# Antibody Fv variants against the TBC1D2B PH domain

A loop leucine in the PH domain of human TBC1 domain family member 2B lay where the two chains of an antibody Fv met, touched by both. Around it, the site mixed hydrophobic side chains with lysines and arginines. All structures and binding outcomes here were predicted by a computer model, and none was measured.

Target sequence: PARLCGYLQKLSGKGPLRGYRSRWFVFDARRCYLYYFKSPQDALPLGHLDIADACFSYQGPDEAAEPGTEPPAHFQVHSAGAVTVLKAPNRQLMTYWLQELQQKRW

Starting Fv: VH: EVQLVQSGAEVKKPGASVKVSCKASGYTFTDYSMHWVRQAPGQGLEWIGGIILFADRKIYRRKFQGRVTMTADTSTSTVYMELSSLRSEDTAVYYCARNDLTYFDYWGQGTLVTVSS VL: DVQVTQSPSSLSASVGDRVTITCRSSQSLLNDDFLNLLSWYLHKPGKAPQLLIYEASKRASGVPDRFSGSGSGTDFTLTISSLQPEDFATYYCMQGLSNPPTFGQGTKVEIK

A model of the two together, with the target as the first chain:
């Protein structure tokens, strides 16, 4: 079966250096870790998020609907007392990631 | 307990190929990546490449690209490294090393590969 | 490639001595989450290398308290507070931030 992986932007840094950075994410359902790499060509991950007891938050499609705009594509992962903000390329892929992470961690 | 057990020492002539194995036990094989690191006589450690089992990916250090192939057999929990077109400077002890983050937590005992004419 | 350089290349010491080894990186090893991606390994001839320290300062499971790591950015230190007979070995630092992973040249700790 296909492994859940792909590019997401991760909000990283502090102060004026805070910004979205592209990372290659790979979900390992057995350990329930969402690893992130600088790129798919990098041999070692930069870090991981523990998904086992994580909570997810995101803005619903009806909450910020304005004419001519797409709903937000970012969501928050609340884990181990920290919040990580991730942004998918579009709302559809954000929903896909949320569904897959919540389903596969079981 | 985690164990990585490598195949025995090899003596090869220049131009030949060598295939070294690394059998893993004591953990879920496909949850980790396996890497190869070598140490030539009188030298430090040099990373060769790795197979990232949880992502179905292989990454080779540029200088070995084209000469190295890494494979895995999940039914036997074994990783292989094959190095072709051997030269005398490929004489080294080759280690397999397990990784899931930014470090190598368990290593094999090493396999001496000697390339001489 | 990111270069990591150890100092000294070798040293002689007695059981009970405090030993300090440094590792300097050509680039900062601090990642976006402010973790320093530098690890330390112990290696004896004929034996498998052994992880001692990861993320600059975190002790690997089963590693005695006499081993500690410190530093940030480009400058890192491994300290052995009271050298034991089993600690005579070669020590390596490794950077794990950028591909390819690269090791220091090693520091050989010998019996005085």

Residues are numbered sequentially along each chain. Each candidate carried a single substitution and was compared with the template, meaning the best design up to that point.

## Light-chain D33I

D33I in CDR-L1 was predicted to diminish binding. Light-chain Asp33 had formed a salt bridge with target Lys10 and a hydrogen bond to target Tyr36. Isoleucine can make neither, which probably accounted for the loss, although the candidate could not be placed reliably on the target.

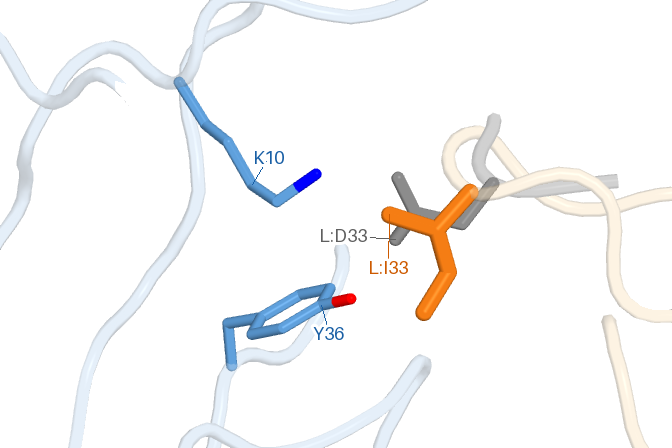
Light-chain D33I beside target Lys10 and Tyr36, with the old side chain in gray, the new one in orange and target residues in blue. In every panel, a dashed line is a polar contact in that particular model; only those that persist from model to model count as bonds in the text.

## Heavy-chain Y32N

Predicted binding was essentially unchanged by Y32N in CDR-H1. Heavy-chain Tyr32 had rested against target Arg31, which the shorter asparagine hardly reached. Elsewhere, light-chain Leu37 gained contact with target Leu46, and light-chain Asp32 lost its salt bridge to target Arg21. The ring seemed dispensable, but with nothing gained overall, the template kept it.

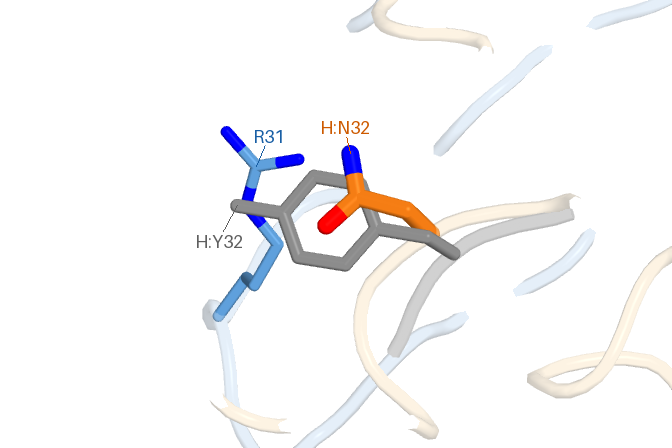
Heavy-chain Y32N beside target Arg31.

## Heavy-chain R57H

With R57H in CDR-H2, the Fv was expected to be a weaker binder. Heavy-chain Arg57 had only grazed target Pro40, and the histidine candidate gave no trustworthy structure. So faint a contact did not explain the result.

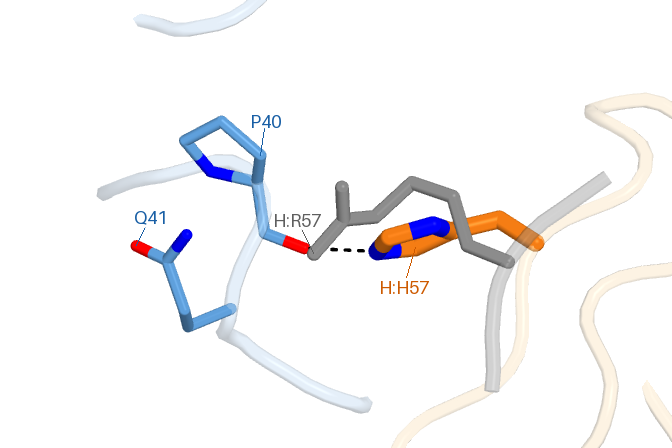
Heavy-chain R57H near target Pro40 and Gln41.

## Heavy-chain T102L

The CDR-H3 substitution T102L was predicted to be harmful. Heavy-chain Thr102 had packed against target Leu46, whereas the binding mode with leucine was uncertain. A leucine pair can make a good hydrophobic contact, but there may have been too little room for a bulkier nonpolar group.

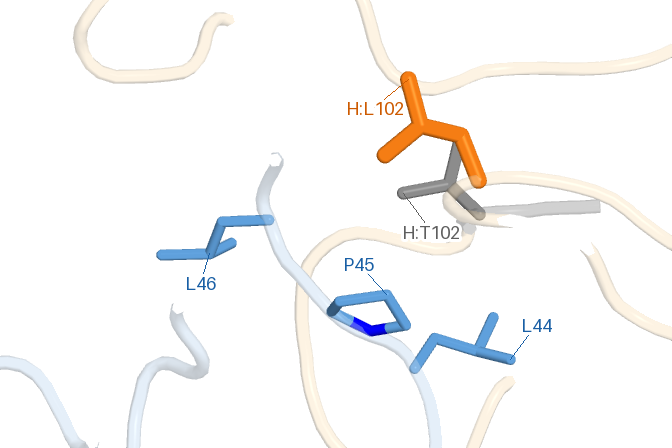
Heavy-chain T102L with target Leu44, Pro45 and Leu46.

## Heavy-chain I52V

I52V in CDR-H2 was expected to reduce affinity. Heavy-chain Ile52 had lain against target Ala43, as had heavy-chain His35, Trp47 and Ile59. Valine is one carbon smaller and may have loosened the fit around the alanine, though no dependable structure was available to show this.

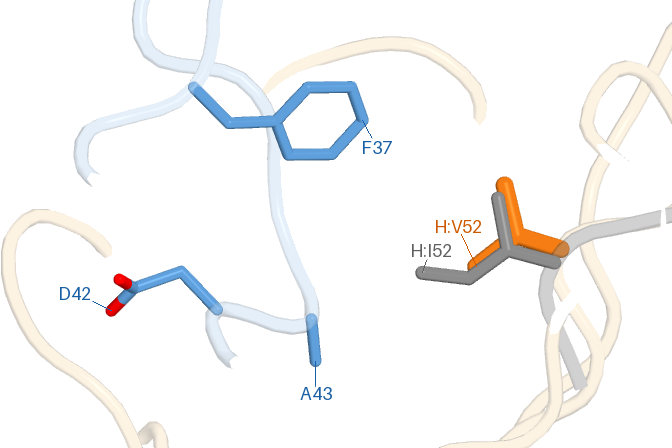
Heavy-chain I52V with target Phe37, Asp42 and Ala43.

## Heavy-chain R57M

Predicted binding was reduced by R57M in CDR-H2. The arginine's marginal contact with target Pro40 again offered little explanation, and the new complex was poorly defined. Since neither histidine nor the long, flexible methionine could stand in, the charge or hydrogen-bonding capacity of heavy-chain Arg57 may have mattered.

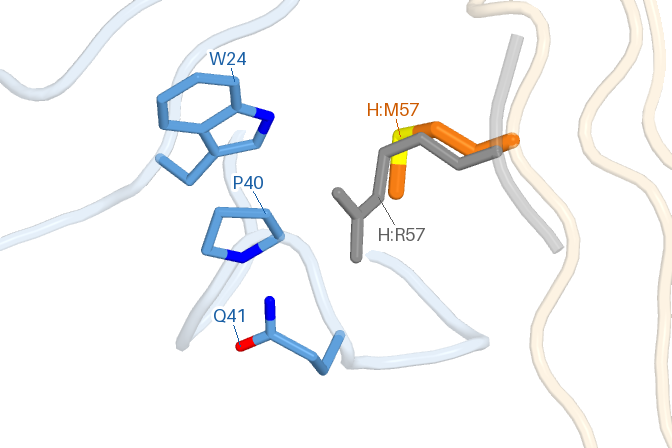
Heavy-chain R57M near target Trp24, Pro40 and Gln41.

## Light-chain G96Y

The candidate carrying G96Y in CDR-L3 was expected to bind more weakly. Light-chain Gly96 had just brushed target Leu44, and the model found no convincing arrangement with tyrosine. A large ring probably crowded a spot where both antibody chains already closed around that leucine.

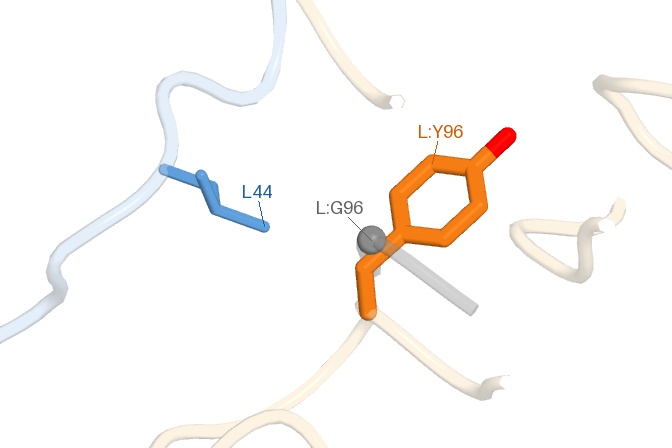
Light-chain G96Y beside target Leu44.

## Light-chain S98W

S98W, also in CDR-L3, was predicted to diminish binding. Light-chain Ser98 had made a hydrogen bond to target Lys38; the tryptophan's contacts could not be established. Loss of the hydroxyl, the added bulk, or both could have been responsible.

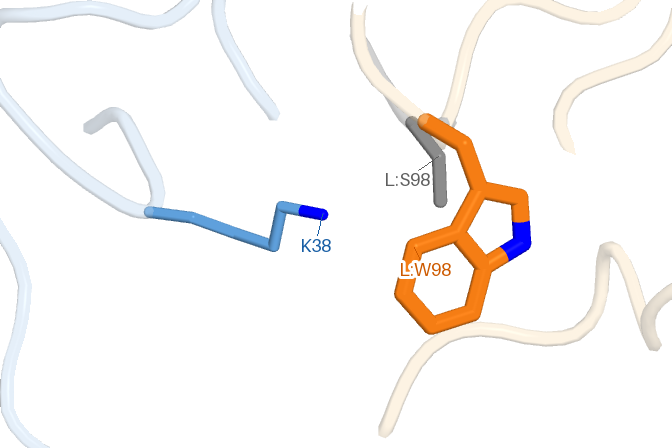
Light-chain S98W beside target Lys38.

## Heavy-chain T102N

T102N in CDR-H3 was predicted to boost binding, and this candidate replaced the starting Fv as the template. Where threonine had packed against target Leu46, heavy-chain Asn102 only skimmed target Leu44, Pro45 and Leu46. Light-chain Asp32 exchanged a salt bridge with target Arg21 for one with Lys10 and settled against target Tyr36, while heavy-chain Phe54 lost contact with target Phe37. Taken with T102L, this suggested that a polar residue making light contact let the neighboring loops sit more favorably.

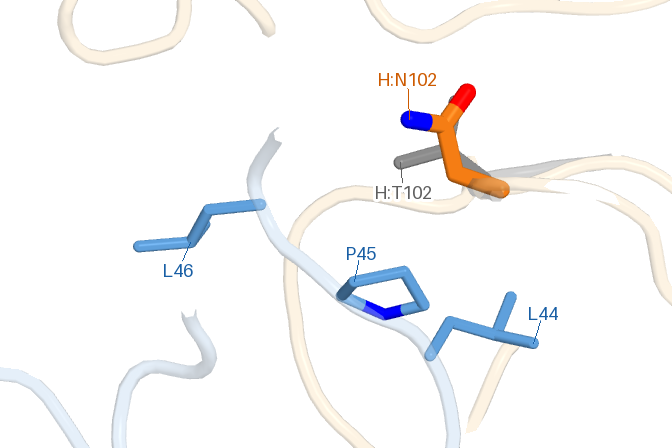
Heavy-chain T102N with target Leu44, Pro45 and Leu46.

## Light-chain L37F

L37F in CDR-L1 was expected to lower affinity. Both leucine and phenylalanine packed against target Leu46, so the differences lay elsewhere. Heavy-chain Leu101 lost contact with target His48, and heavy-chain Phe54 traded target Val26 for Phe37. Light-chain Asp32 left target Tyr36 and gained a backbone hydrogen bond to target Gly13. The larger ring may have nudged the whole Fv.

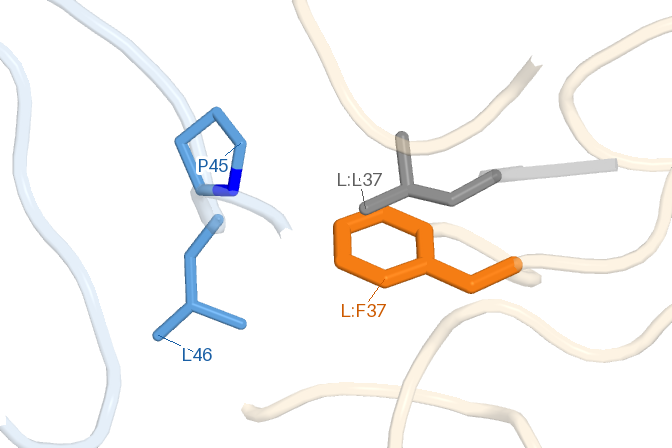
Light-chain L37F with target Pro45 and Leu46.

## Heavy-chain Y32R

The CDR-H1 substitution Y32R was predicted to be harmless but no real help, and it was not retained. Like the tyrosine, heavy-chain Arg32 lay against target Arg31, though it brought two positive charges close together. Along with Y32N, this pointed to a tolerant position.

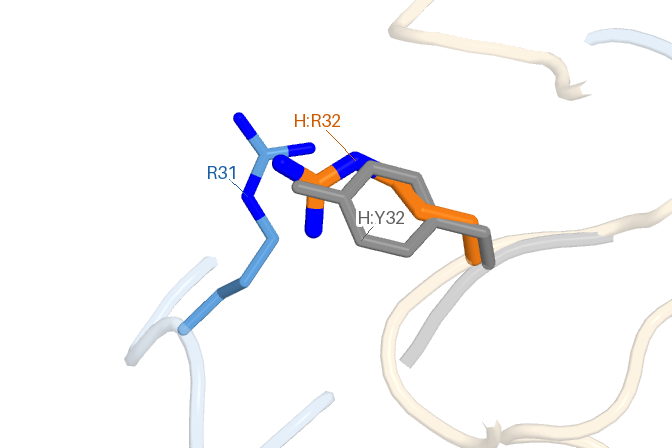
Heavy-chain Y32R beside target Arg31.

## Light-chain N31Q

Predicted binding was sharply reduced by N31Q in CDR-L1. Light-chain Asn31 had hydrogen-bonded to the backbone of target Leu46, and the glutamine candidate had no reliable docking position. Glutamine keeps the amide but carries it one carbon farther out, probably a poor match for a backbone partner with little freedom to move.

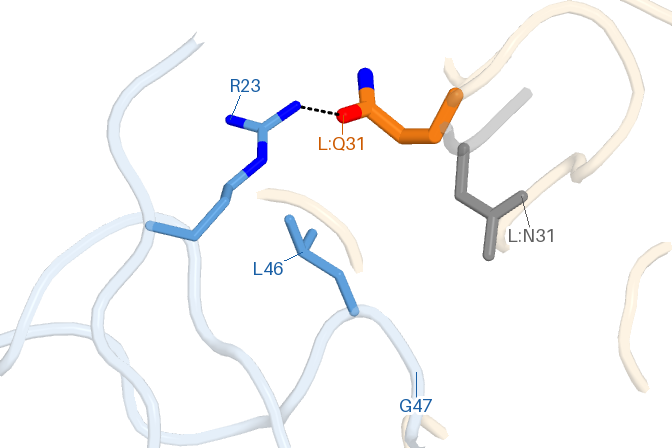
Light-chain N31Q with target Arg23, Leu46 and Gly47.

## Light-chain N31T

N31T at the same position was expected to give a weaker binder. Threonine scarcely reached target Leu46, and the hydrogen bond was gone. Neighboring light-chain Asp32 gave up contacts with target Lys10, Ser12 and Tyr36 for ones with Gly13 and Arg21, while light-chain Asn99 gained a backbone hydrogen bond to target Asp42. Both replacements suggested that asparagine's particular reach helped position CDR-L1.

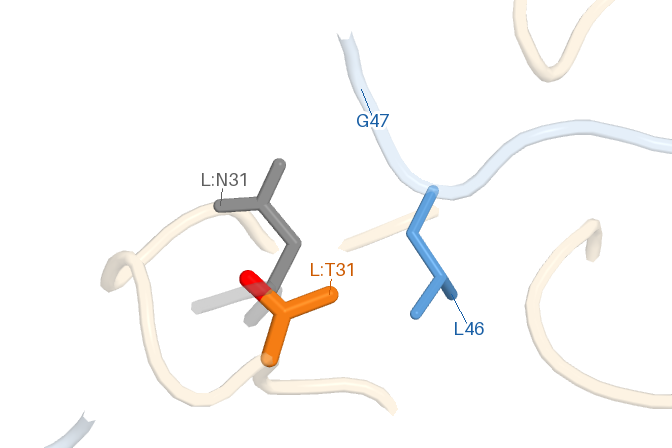
Light-chain N31T with target Leu46 and Gly47.

## Light-chain D32S

D32S in CDR-L1 was predicted to be very harmful. Light-chain Asp32 had formed salt bridges with target Lys10 and Arg23, hydrogen-bonded to Ser12, and packed against Ser12 and Tyr36. The serine candidate could not be positioned with confidence, plausibly because this template depended on a negative charge facing that basic patch.

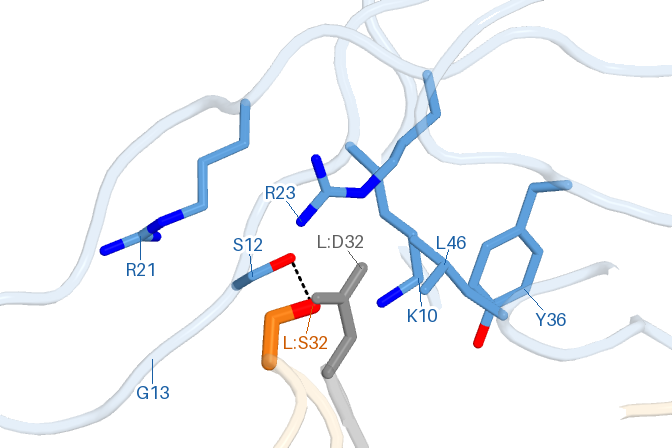
Light-chain D32S among target residues including Lys10, Ser12, Arg23 and Tyr36.

## Heavy-chain L101I

L101I in CDR-H3 was expected to enhance affinity greatly, and it joined T102N in the template. Heavy-chain Ile101 packed against target His48, as leucine had, and heavy-chain Phe54 regained contact with target Phe37. These modest changes did not explain the size of the gain. Isoleucine branches closer to the backbone and may have steadied the loop.

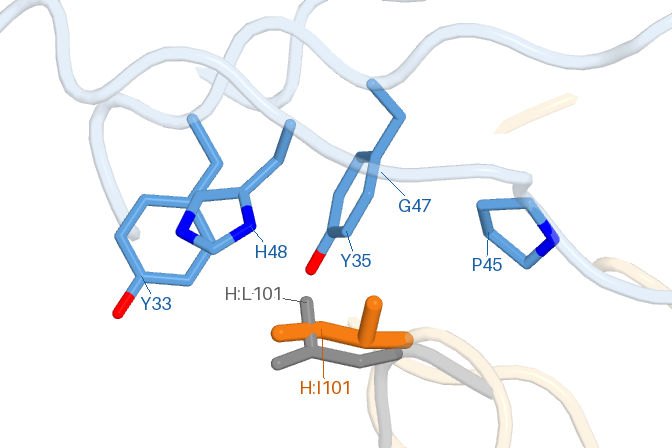
Heavy-chain L101I with target Tyr33, Tyr35, Pro45, Gly47 and His48.

## Light-chain D32S on the heavy-chain L101I/T102N template

On the new template, D32S left predicted binding about the same, and the aspartate was kept. Light-chain Ser32 lay against target Arg21 and hydrogen-bonded to Arg23, replacing the salt bridges to target Lys10 and Arg23 and the contacts with Ser12 and Tyr36. Only heavy-chain L101I separated this candidate from the earlier D32S, so the isoleucine apparently made the complex less dependent on that charge.

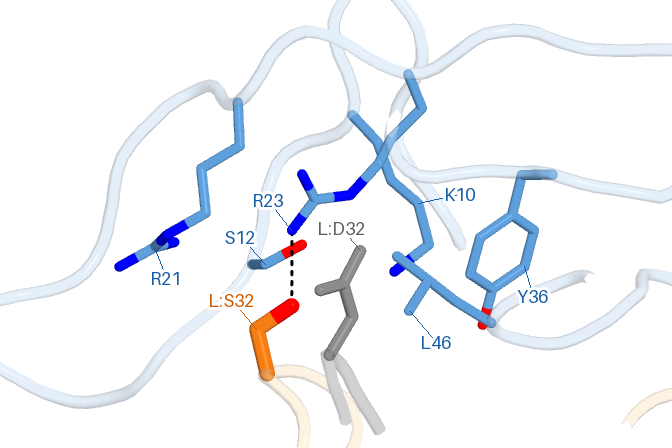
Light-chain D32S among target residues including Lys10, Arg21 and Arg23.

## Heavy-chain I101V

I101V in CDR-H3 was predicted to diminish binding. Heavy-chain Val101 touched target Gly47 instead of His48. Valine shares isoleucine's branching but is shorter, while leucine had the reach with a different shape, so the position seemed to need both length and early branching.

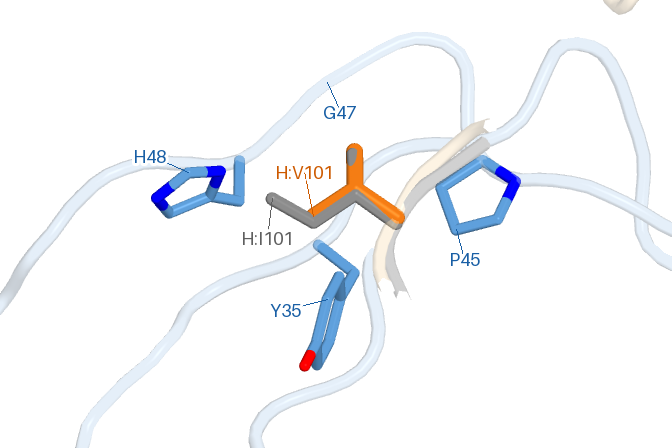
Heavy-chain I101V with target Tyr35, Pro45, Gly47 and His48.

## Heavy-chain L53F

With L53F in CDR-H2, the Fv was expected to be a stronger binder, and the substitution was carried forward. Heavy-chain residue 53 made a backbone hydrogen bond to target Arg3 both before and after. Heavy-chain Thr28 and Asp31 stopped packing against target Arg30, and Asp31 was no longer close to target Asp28. Relief of that repulsion may have helped, since no direct contact of the ring explained the gain.

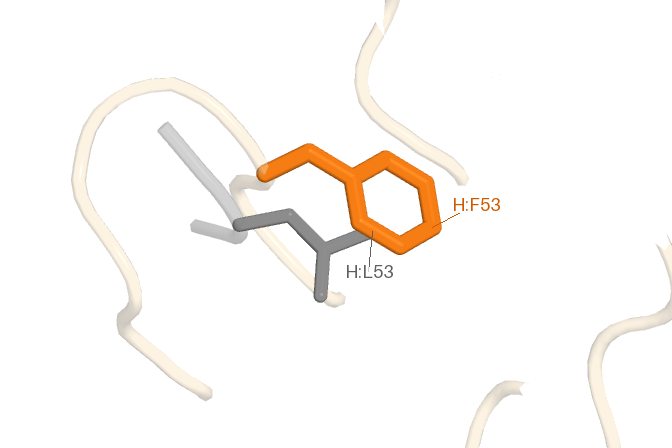
Heavy-chain L53F, with no target residue near enough to be drawn.

## Heavy-chain L53F/L101I/T102N

The best design overall combined heavy-chain L53F/L101I/T102N with the original light chain. It was expected to be a far stronger binder than the starting Fv, and its interface was modelled with confidence.

Final Fv: VH: EVQLVQSGAEVKKPGASVKVSCKASGYTFTDYSMHWVRQAPGQGLEWIGGIIFFADRKIYRRKFQGRVTMTADTSTSTVYMELSSLRSEDTAVYYCARNDINYFDYWGQGTLVTVSS VL: DVQVTQSPSSLSASVGDRVTITCRSSQSLLNDDFLNLLSWYLHKPGKAPQLLIYEASKRASGVPDRFSGSGSGTDFTLTISSLQPEDFATYYCMQGLSNPPTFGQGTKVEIK

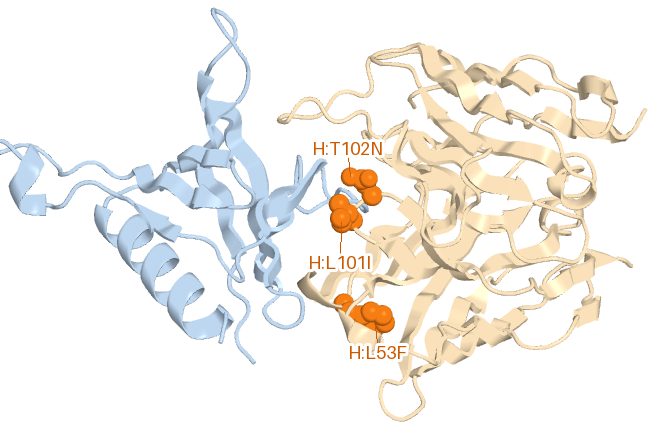
The whole final complex, with the target in pale blue, the Fv in pale orange and the side chains of heavy-chain L53F/L101I/T102N as orange spheres.

## What this target wants from a binder

Along target Leu44 to His48, the predictions favored precise shapes: heavy-chain Ile101 against His48, polar Asn102 beside it, light-chain Asn31 bonded to the Leu46 backbone, and light-chain Leu37 against that same leucine. The basic patch suited acidic residues, with light-chain Asp33 pairing with target Lys10 and light-chain Asp32 with Lys10 and Arg23, although serine could replace Asp32 once heavy-chain Ile101 was present.

In heavy-chain CDR-H2, the predictions favored Ile52, Phe53 and Arg57. In the final model, that arginine lay against target Trp24 and Pro40 and hydrogen-bonded to the backbone of Pro40 and Asp42. Heavy-chain Phe54 covered target Val26, Tyr35 and Phe37, and heavy-chain Asp31 and Asp100 paired with target Arg30 and Arg31, respectively, though these three Fv positions were never varied. Heavy-chain position 32 accepted both replacements tried.

The predictions disfavored large aromatic rings at light-chain positions 37, 96 and 98, leucine at heavy-chain 102, trimming heavy-chain Ile52 or Ile101 to valine, and giving up the polar contacts of light-chain Asn31 or Asp33.